Q: The target is a phosphopantetheine-binding protein from Halorhodospira, possibly one domain of a longer chain, and the binder is a nanobody. Both are numbered sequentially along the chains shown.
Target sequence: MTEETEARIERALREALTEIVPEADVGRLDAERTLHAQLGLDSVDFLRFQAALERTAGVSIPGAHGYRLATLDGCRRYLREKLLAG
Starting binder: EVQLVESGGGLVQTGGSLRLSCTASGSISSIIAAGWYRQVPGTQYELVAGIVPSGETYYEDSVKGRFTISRDNAKNTLYLQMNSLKPEDTGMYYCAGDYRGRPHLSWGQGTQVTVSS

In silico complex, binder last:
Amino acid sequence: MTEETEARIERALREALTEIVPEADVGRLDAERTLHAQLGLDSVDFLRFQAALERTAGVSIPGAHGYRLATLDGCRRYLREKLLAG
Amino acid sequence: EVQLVESGGGLVQTGGSLRLSCTASGSISSIIAAGWYRQVPGTQYELVAGIVPSGETYYEDSVKGRFTISRDNAKNTLYLQMNSLKPEDTGMYYCAGDYRGRPHLSWGQGTQVTVSS
């Protein structure tokens, strides 16, 4: 795991979240609580977030993996796996 | 090969209840994170409910207040309690999850839920 990979993950998350919630501040989010509760996301918002994250991180996210993206911590672990495997 | 096995579906009238179960085949110790999905014919898969490692749950808007996801780590089983069922809930239900020792288990064959009017 490199500093550059972690920076890429953080940038991808910031960009994807601000696409859905423009004033989102990733640094103020609890990494273990759901994005749904913290940002008031409904199911459509979460699907948009997932699609945005595919673009900003440059990875494919199968539909069956959506449950893994419900928290920042989950997203970080998921993206580390995808980027290290690639 | 280890797969998740969904069960508990069936035919039920509007307003009825069903409890779905999801168990991993093989040796697995505990559920870390998981979700239930459904597919209504002619649509994409929809994440209906999920549970994160802290135990916090979240739901698709149309099922909030009617469905409850839970886990029993002693039995390595994920549940979906479905109350006040509507015809719109009809579909094939699947689970997916991360278990200690066997992460990223994909769903199995699913379990059919049919809600009649």
């Amino acid at each position: 795991m490199t500093e550059e990979t972690e920076a890429r993950i953080e940038r991808a998350l910031r960009e994807a979240l601000t696409e859905i919630v423009p004033e989102a501040d990733v640094g103020r989010l609890d990494a273990e609580r759901t994005l749904h509760a913290q940002l008031g996301l409904d199911s459509v918002d979460f699907l948009r977030f997932q699609a945005a994250l595919e673009r900003t991180a440059g990875v494919s996210i199968p539909g069956a993996h959506g449950y893994r993206l419900a928290t920042l911590d989950g997203c970080r672990r998921y993206l580390r796996e995808k980027l290290l495997a690639g | 090969e280890v797969q998740l096995v969904e069960s508990g579906g069936g035919l039920v009238q509007t307003g009825g209840s069903l409890r779905l179960s999801c168990t991993a085949s093989g040796s697995i110790s505990s559920i870390i994170a998981a979700g239930w999905y459904r597919q209504v014919p002619g649509t994409q898969y929809e994440l209906v409910a999920g549970i994160v490692p802290s135990g916090e749950t979240y739901y698709e808007d149309s099922v909030k207040g009617r469905f409850t996801i839970s886990r029993d780590n002693a039995k390595n089983t994920l549940y979906l309690q479905m109350n006040s069922l509507k015809p719109e809930d009809t579909g094939m239900y699947y689970c997916a999850g991360d278990y200690r020792g066997r992460p990223h288990l994909s769903w199995g064959q699913g379990t059919q839920v049919t809600v009649s009017s």
Where does the binder sit?

A: Proteins of this family carry chemical intermediates on a flexible phosphopantetheine arm. The modelled site is a patch of helices and loops centred on the target's Tyr67. Binder residues Ala33, Tyr37, Leu47 and Ala96 pack against that ring, while the backbone of Gly97 hydrogen-bonds to it. Nearby, the binder's Asp98 forms a salt bridge with the target's Arg68. On another side, the binder's Glu56 pairs with the target's Arg33 and hydrogen-bonds to Thr34, and Tyr58 packs against His36 and Ala70. Structures and binding outcomes alike come from a structure prediction model's scoring of the interface; none is measured.

Q: Start with Tyr58→Phe in CDR2. What is its effect on the affinity of the binder for the target?

A: Predicted affinity increases, so this edit joins the baseline. Phe58 keeps the packing on the target's His36 and Ala70. Losing the hydroxyl probably suits a contact made by packing alone. The binder's Asp61 also gains a backbone hydrogen bond to Ser43.

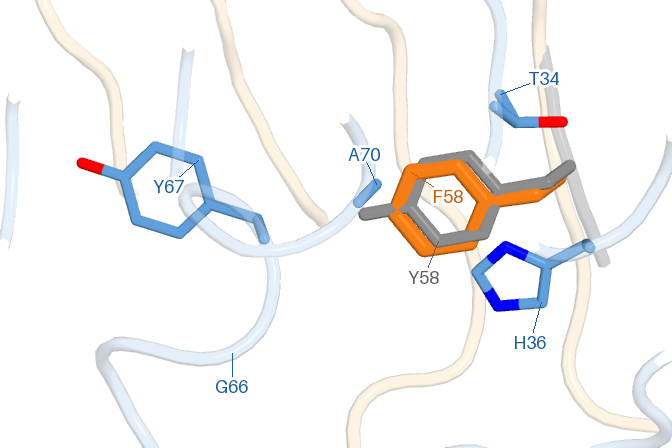
Close-up of Tyr58→Phe, with the old side chain gray, the new one orange and the target's residues, including His36 and Ala70, blue. Only one of the repeated predictions is pictured each time, with dashes for its possible hydrogen bonds; the text counts only contacts that most of the models share.

Q: Does Gly35→Leu, in CDR1, give the target a stronger partner than the baseline?

A: No, a much weaker one is predicted, and the baseline stands. Gly35 lies at the edge of contact with the target's Tyr67. The model finds no pose it trusts for the mutant, so new contacts can't be read. A plausible reason is size: glycine has no side chain, and leucine adds bulk beside that ring.

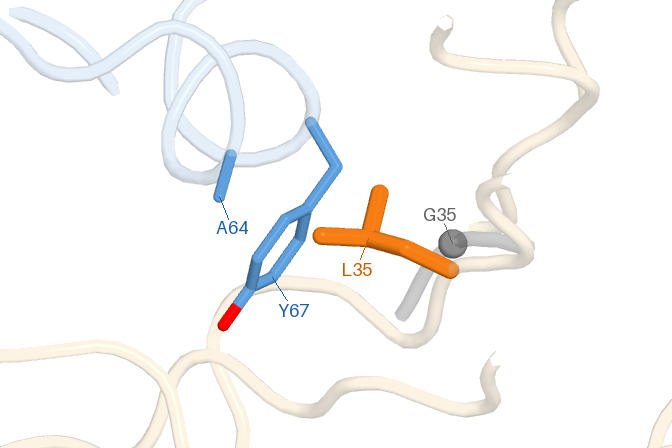
Close-up of Gly35→Leu laid onto the earlier design's pose, near target residues Ala64 and Tyr67.

Q: Would one anticipate the Asp98→Gly mutant, changed in CDR3, to bind the target less well than the baseline?

A: Yes, far weaker binding is predicted, and the edit is dropped. Asp98 forms a salt bridge with the target's Arg68. Glycine has no charge to offer that arginine, which probably matters here, though the mutant's pose is too uncertain to show what replaces the contact.

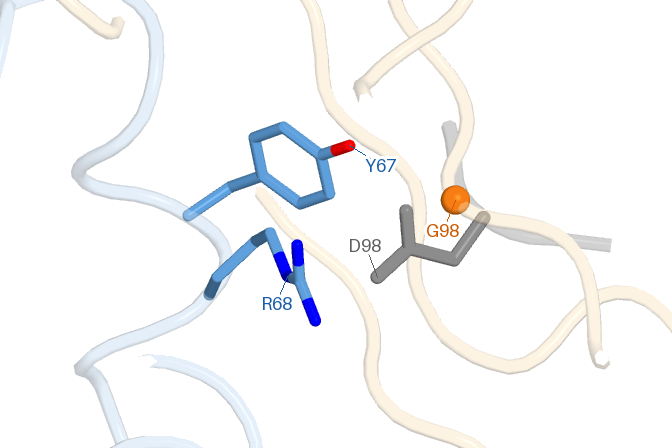
Close-up of Asp98→Gly laid onto the earlier design's pose, near target residues Tyr67 and Arg68.

Q: Is the binder improved by Asp98→Glu at that same position?

A: It appears so: stronger binding is predicted, and Glu98 enters the baseline. It keeps the salt bridge with the target's Arg68 and adds one with Arg77, while its backbone hydrogen-bonds to Tyr67. The longer acidic side chain probably helps it serve both arginines, even with the like-charged Glu81 close by.

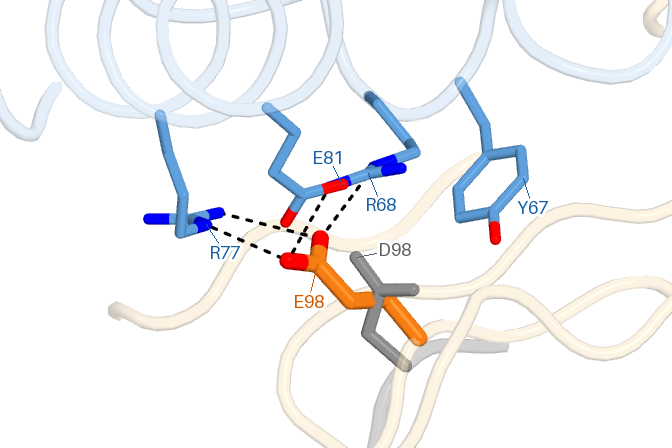
Close-up of Asp98→Glu, near target residues Tyr67, Arg68, Arg77 and Glu81.

Q: Now a triple edit in CDR2, Glu56→Leu + Thr57→Gly + Phe58→Ser. What is its effect on affinity?

A: Predicted affinity decreases sharply, and the baseline is unchanged. Glu56 had its salt bridge with the target's Arg33 and hydrogen bonds to Thr34; Phe58 had its packing on His36 and Ala70; Thr57 had no steady contact. Leucine cannot pair with an arginine, and serine offers little surface for packing, so either loss could contribute. The mutant has no reliable pose, and the edits are not separated.

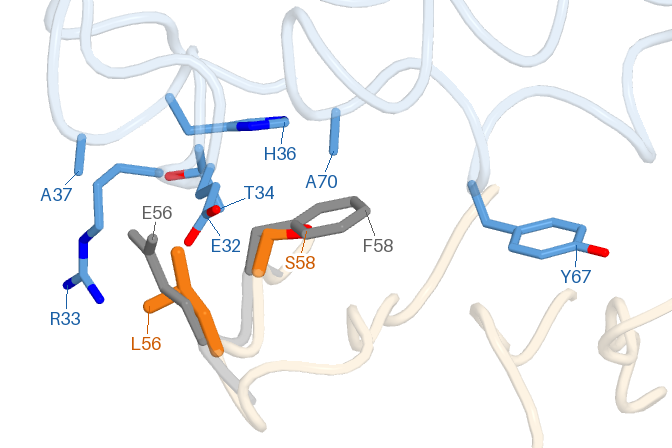
Close-up of Glu56→Leu and Phe58→Ser laid onto the earlier design's pose, near target residues Arg33, Thr34, His36 and Ala70.

Q: Does Ile32→Leu + Ser54→Asn + Leu105→Pro, one edit in each CDR, give the target a stronger partner than the baseline?

A: Yes, a stronger partner is predicted, and all three edits are carried forward. Leu32 now packs on the target's Arg77, which Ile32 only grazed. The side chain of Asn54 hydrogen-bonds to the backbone of Glu32, where Ser54 was marginal. Position 105 has no steady target contact before or after. The new contacts at 32 and 54 may explain the gain, but the shares of the three edits are unknown.

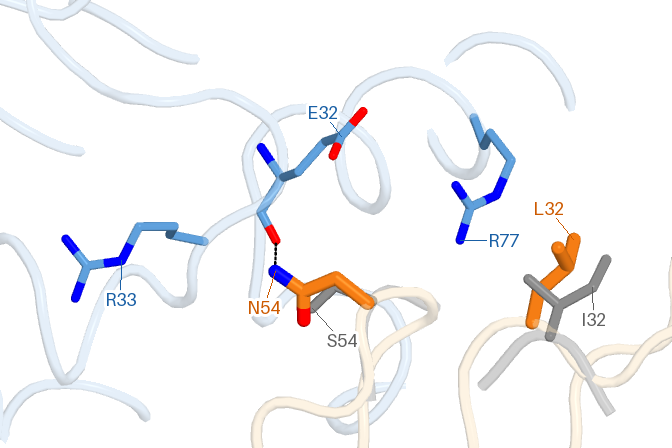
Close-up of Ile32→Leu and Ser54→Asn, near target residues Glu32, Arg33 and Arg77.

Q: Would one anticipate the Pro53→Leu mutant, changed in CDR2, to bind the target less well than the baseline?

A: No, comparable binding is predicted, and the baseline keeps Pro53. The proline only skirts the target's Arg77, and Leu53 makes no steady contact, so little was probably at stake. Elsewhere, Glu98 gains packing on Tyr67 while Glu56 loses a hydrogen bond to the side chain of Thr34.

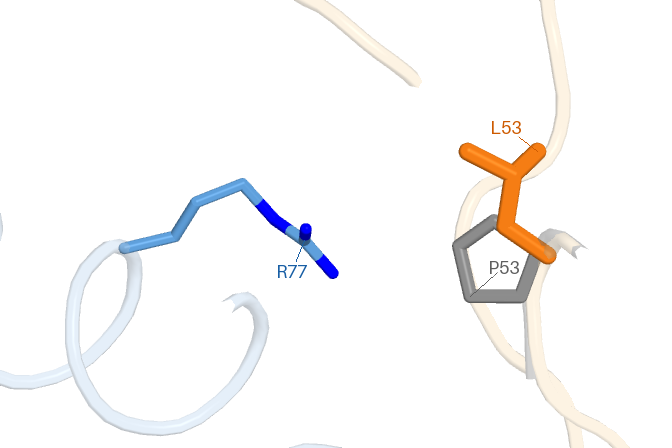
Close-up of Pro53→Leu, near target residue Arg77.

Q: Is the binder improved by Ala33→Val in CDR1?

A: It appears not; binding is predicted to worsen, so Ala33 stays. Val33 still packs on the target's Tyr67 and even adds Arg68. However, the binder's His104 loses its packing and hydrogen bond with Tyr67, turning to Glu81 instead. The larger side chain may crowd this area, but the contacts alone do not settle the cause.

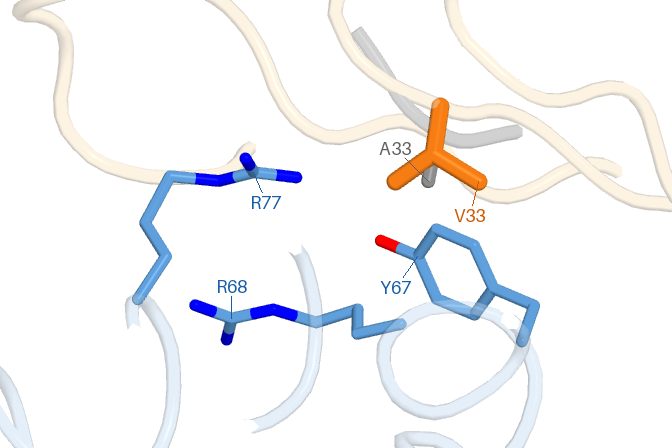
Close-up of Ala33→Val, near target residues Tyr67, Arg68 and Arg77.

Q: What is the effect of Tyr59→Thr, at the end of CDR2, on affinity?

A: No discernible effect on affinity is predicted, and the baseline keeps Tyr59. Both tyrosine and threonine sit only at the fringe of the target's Ser43. With so little contact in either case, an unchanged result is unsurprising.

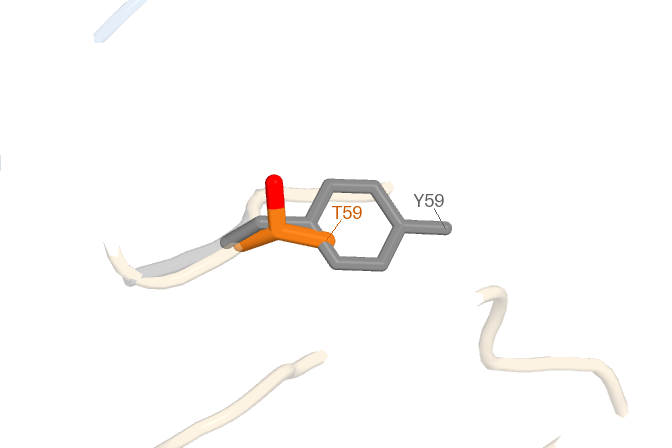
Close-up of Tyr59→Thr, with no target residue close enough to be drawn.

Q: Does Glu98→Met, in CDR3, give the target a stronger partner than the baseline?

A: No, a far weaker one is predicted, and Glu98 remains. The glutamate bridges the target's Arg68 and Arg77. Methionine is of similar length but uncharged, so lost charge pairing is the likely problem. No dependable pose emerges for the mutant.

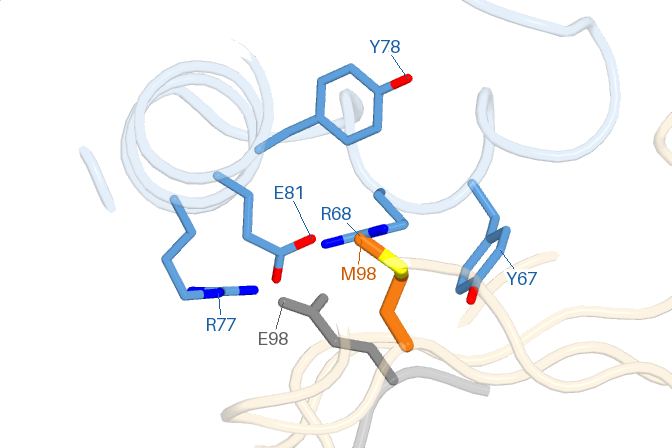
Close-up of Glu98→Met laid onto the earlier design's pose, near target residues Tyr67, Arg68, Arg77 and Glu81.

Q: Would one anticipate the Glu98→Tyr mutant to bind the target less well than the baseline?

A: Yes, much weaker binding is predicted, and the edit is not kept. Tyrosine brings an aromatic ring and a hydroxyl but no negative charge for Arg68 and Arg77, which probably outweighs any packing it could offer. Again, the model does not commit to a pose.

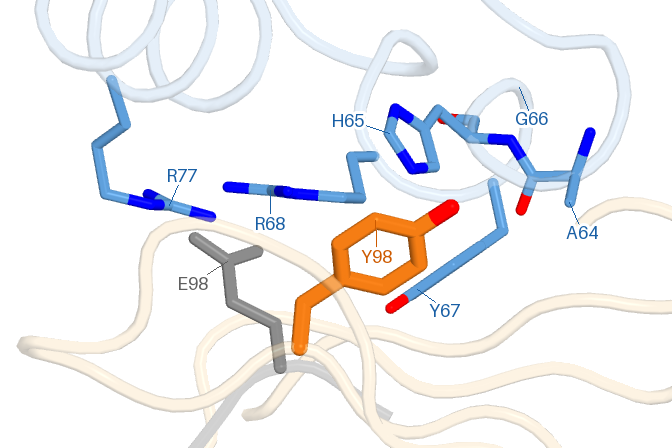
Close-up of Glu98→Tyr laid onto the earlier design's pose, near target residues Tyr67, Arg68 and Arg77.

Q: Is the binder improved by Asn54→Ser + Glu56→Ser + Phe58→Asn, all in CDR2?

A: It appears not; binding is predicted to worsen greatly, and the baseline holds. Here the contacts are readable. Ser54 keeps the hydrogen bond to the backbone of the target's Glu32. Ser56 loses the salt bridge with Arg33 and the hydrogen bonds to Thr34, leaving only marginal contact. Asn58 keeps His36 but loses Ala70. The losses at 56 and 58 are the likelier causes, though the edits were made together.

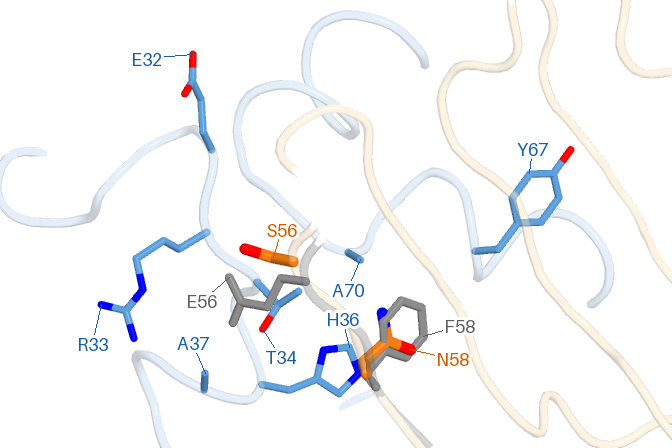
Close-up of Glu56→Ser and Phe58→Asn, near target residues Arg33, Thr34, His36 and Ala70.

Q: What is the effect of His104→Pro, in CDR3, on affinity?

A: No discernible effect on affinity is predicted, and His104 stays in the baseline. The histidine hydrogen-bonds to the target's Tyr67 and packs on it and Arg68; Pro104 makes only slight contact with either. Those contacts therefore seem dispensable. Glu98 gains packing on Arg77, which may compensate.

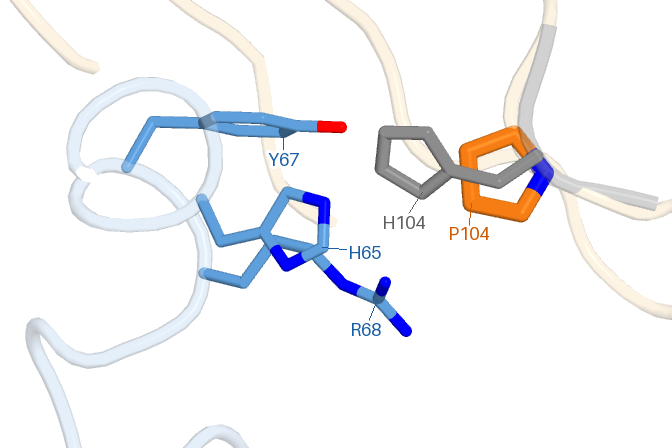
Close-up of His104→Pro, near target residues His65, Tyr67 and Arg68.

Q: Does Leu32→Tyr + Gly35→Ser + Glu56→Asp, two edits in CDR1 and one in CDR2, give the target a stronger partner than the baseline?

A: No, a far weaker one is predicted, and none of the three is kept. In the baseline, Leu32 packs on the target's Arg77, Gly35 sits near Tyr67, and Glu56 holds Arg33 and Thr34. Aspartate preserves the charge but is shorter, so it may reach less well. With no trustworthy pose and three edits at once, the cause stays open.

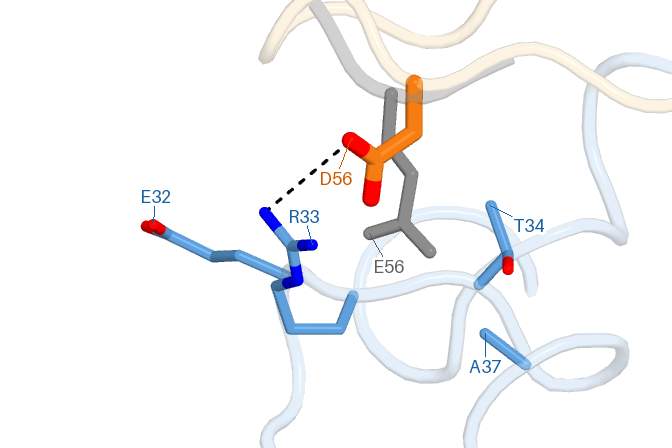
Close-up of Glu56→Asp, near target residues Glu32, Arg33, Thr34 and Ala37.

Q: Would one anticipate the Gly35→Val + Val52→Leu + Gly97→Ser mutant, with one edit in each CDR, to bind the target less well than the baseline?

A: Yes, much weaker binding is predicted, and the baseline is unchanged. Val52 packs on the target's Thr34 and Thr71, and the backbone of Gly97 hydrogen-bonds to Tyr67. Added bulk at 35 is a reasonable suspect, since leucine alone fared badly there, but no pose is reliable and the other two edits cannot be cleared.

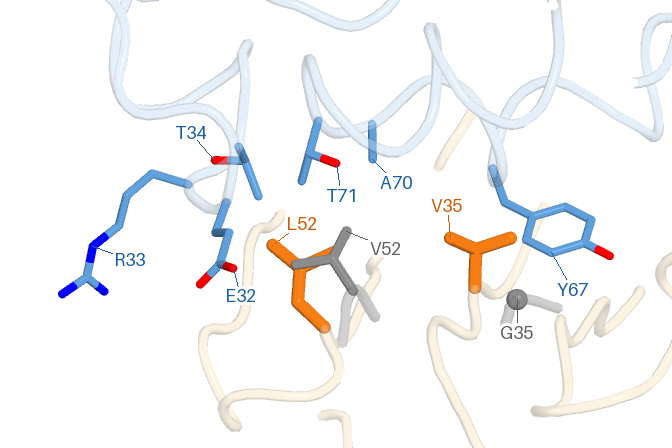
Close-up of Gly35→Val and Val52→Leu, near target residues Thr34, Tyr67, Ala70 and Thr71.

Q: Is the binder improved by Glu56→His alone?

A: It appears not; binding is predicted to worsen greatly, and Glu56 stays. His56 still packs on the target's Arg33 but loses the salt bridge and every hydrogen bond to Thr34. Histidine is neutral or positive, so it cannot replace an acid facing an arginine.

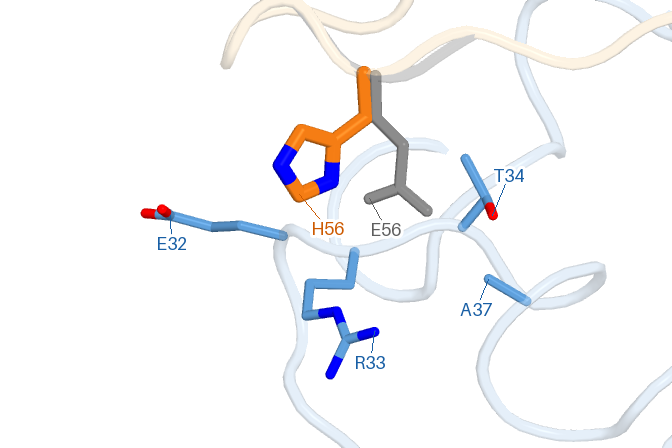
Close-up of Glu56→His, near target residues Glu32, Arg33, Thr34 and Ala37.

Q: Which design is the overall best?

A: The baseline carrying Tyr58→Phe, Asp98→Glu, Ile32→Leu, Ser54→Asn and Leu105→Pro. It is predicted to bind far better than the starting binder, though whether it really binds is unknown.
Best design: EVQLVESGGGLVQTGGSLRLSCTASGSISSILAAGWYRQVPGTQYELVAGIVPNGETFYEDSVKGRFTISRDNAKNTLYLQMNSLKPEDTGMYYCAGEYRGRPHPSWGQGTQVTVSS

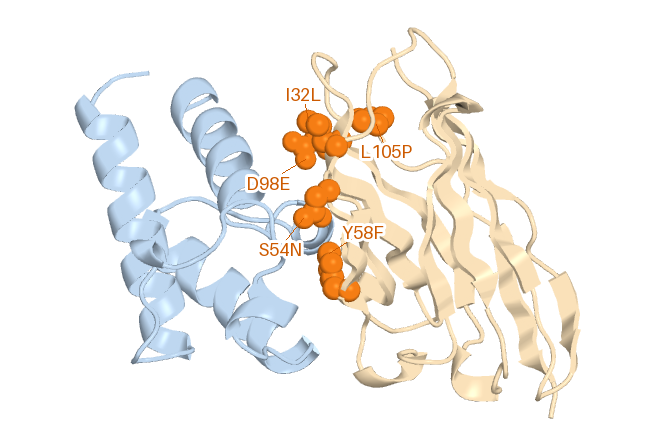
The whole final complex, with the target pale blue, the binder pale orange and the side chains that differ from the start shown as orange spheres.

Q: What, then, does this target want from a binder?

A: The predictions favor acids at two binder positions. Position 98 faces the target's Arg68 and Arg77: glutamate does better than aspartate, while glycine, methionine and tyrosine all score badly. Position 56 faces Arg33 and Thr34, where glutamate is preferred; histidine alone is costly, and leucine, serine and aspartate appear only in combinations that fared poorly. Position 58 favors phenylalanine over tyrosine against His36 and Ala70, with serine and asparagine suspect but never tested alone. Around Tyr67, small residues look best: keep glycine at 35 and alanine at 33. Leucine at 32 and asparagine at 54 look useful beside Arg77 and Glu32, though they arrived together with proline at 105. Positions 53, 59 and 104 tolerate the single changes tried. Tyr37, Leu47, Asp61, Ala96 and Trp107 also touch the target but were never varied, so their importance remains an open question. Above all, the predictions favor keeping the negative charge at 56 and 98 and adding no bulk at 35.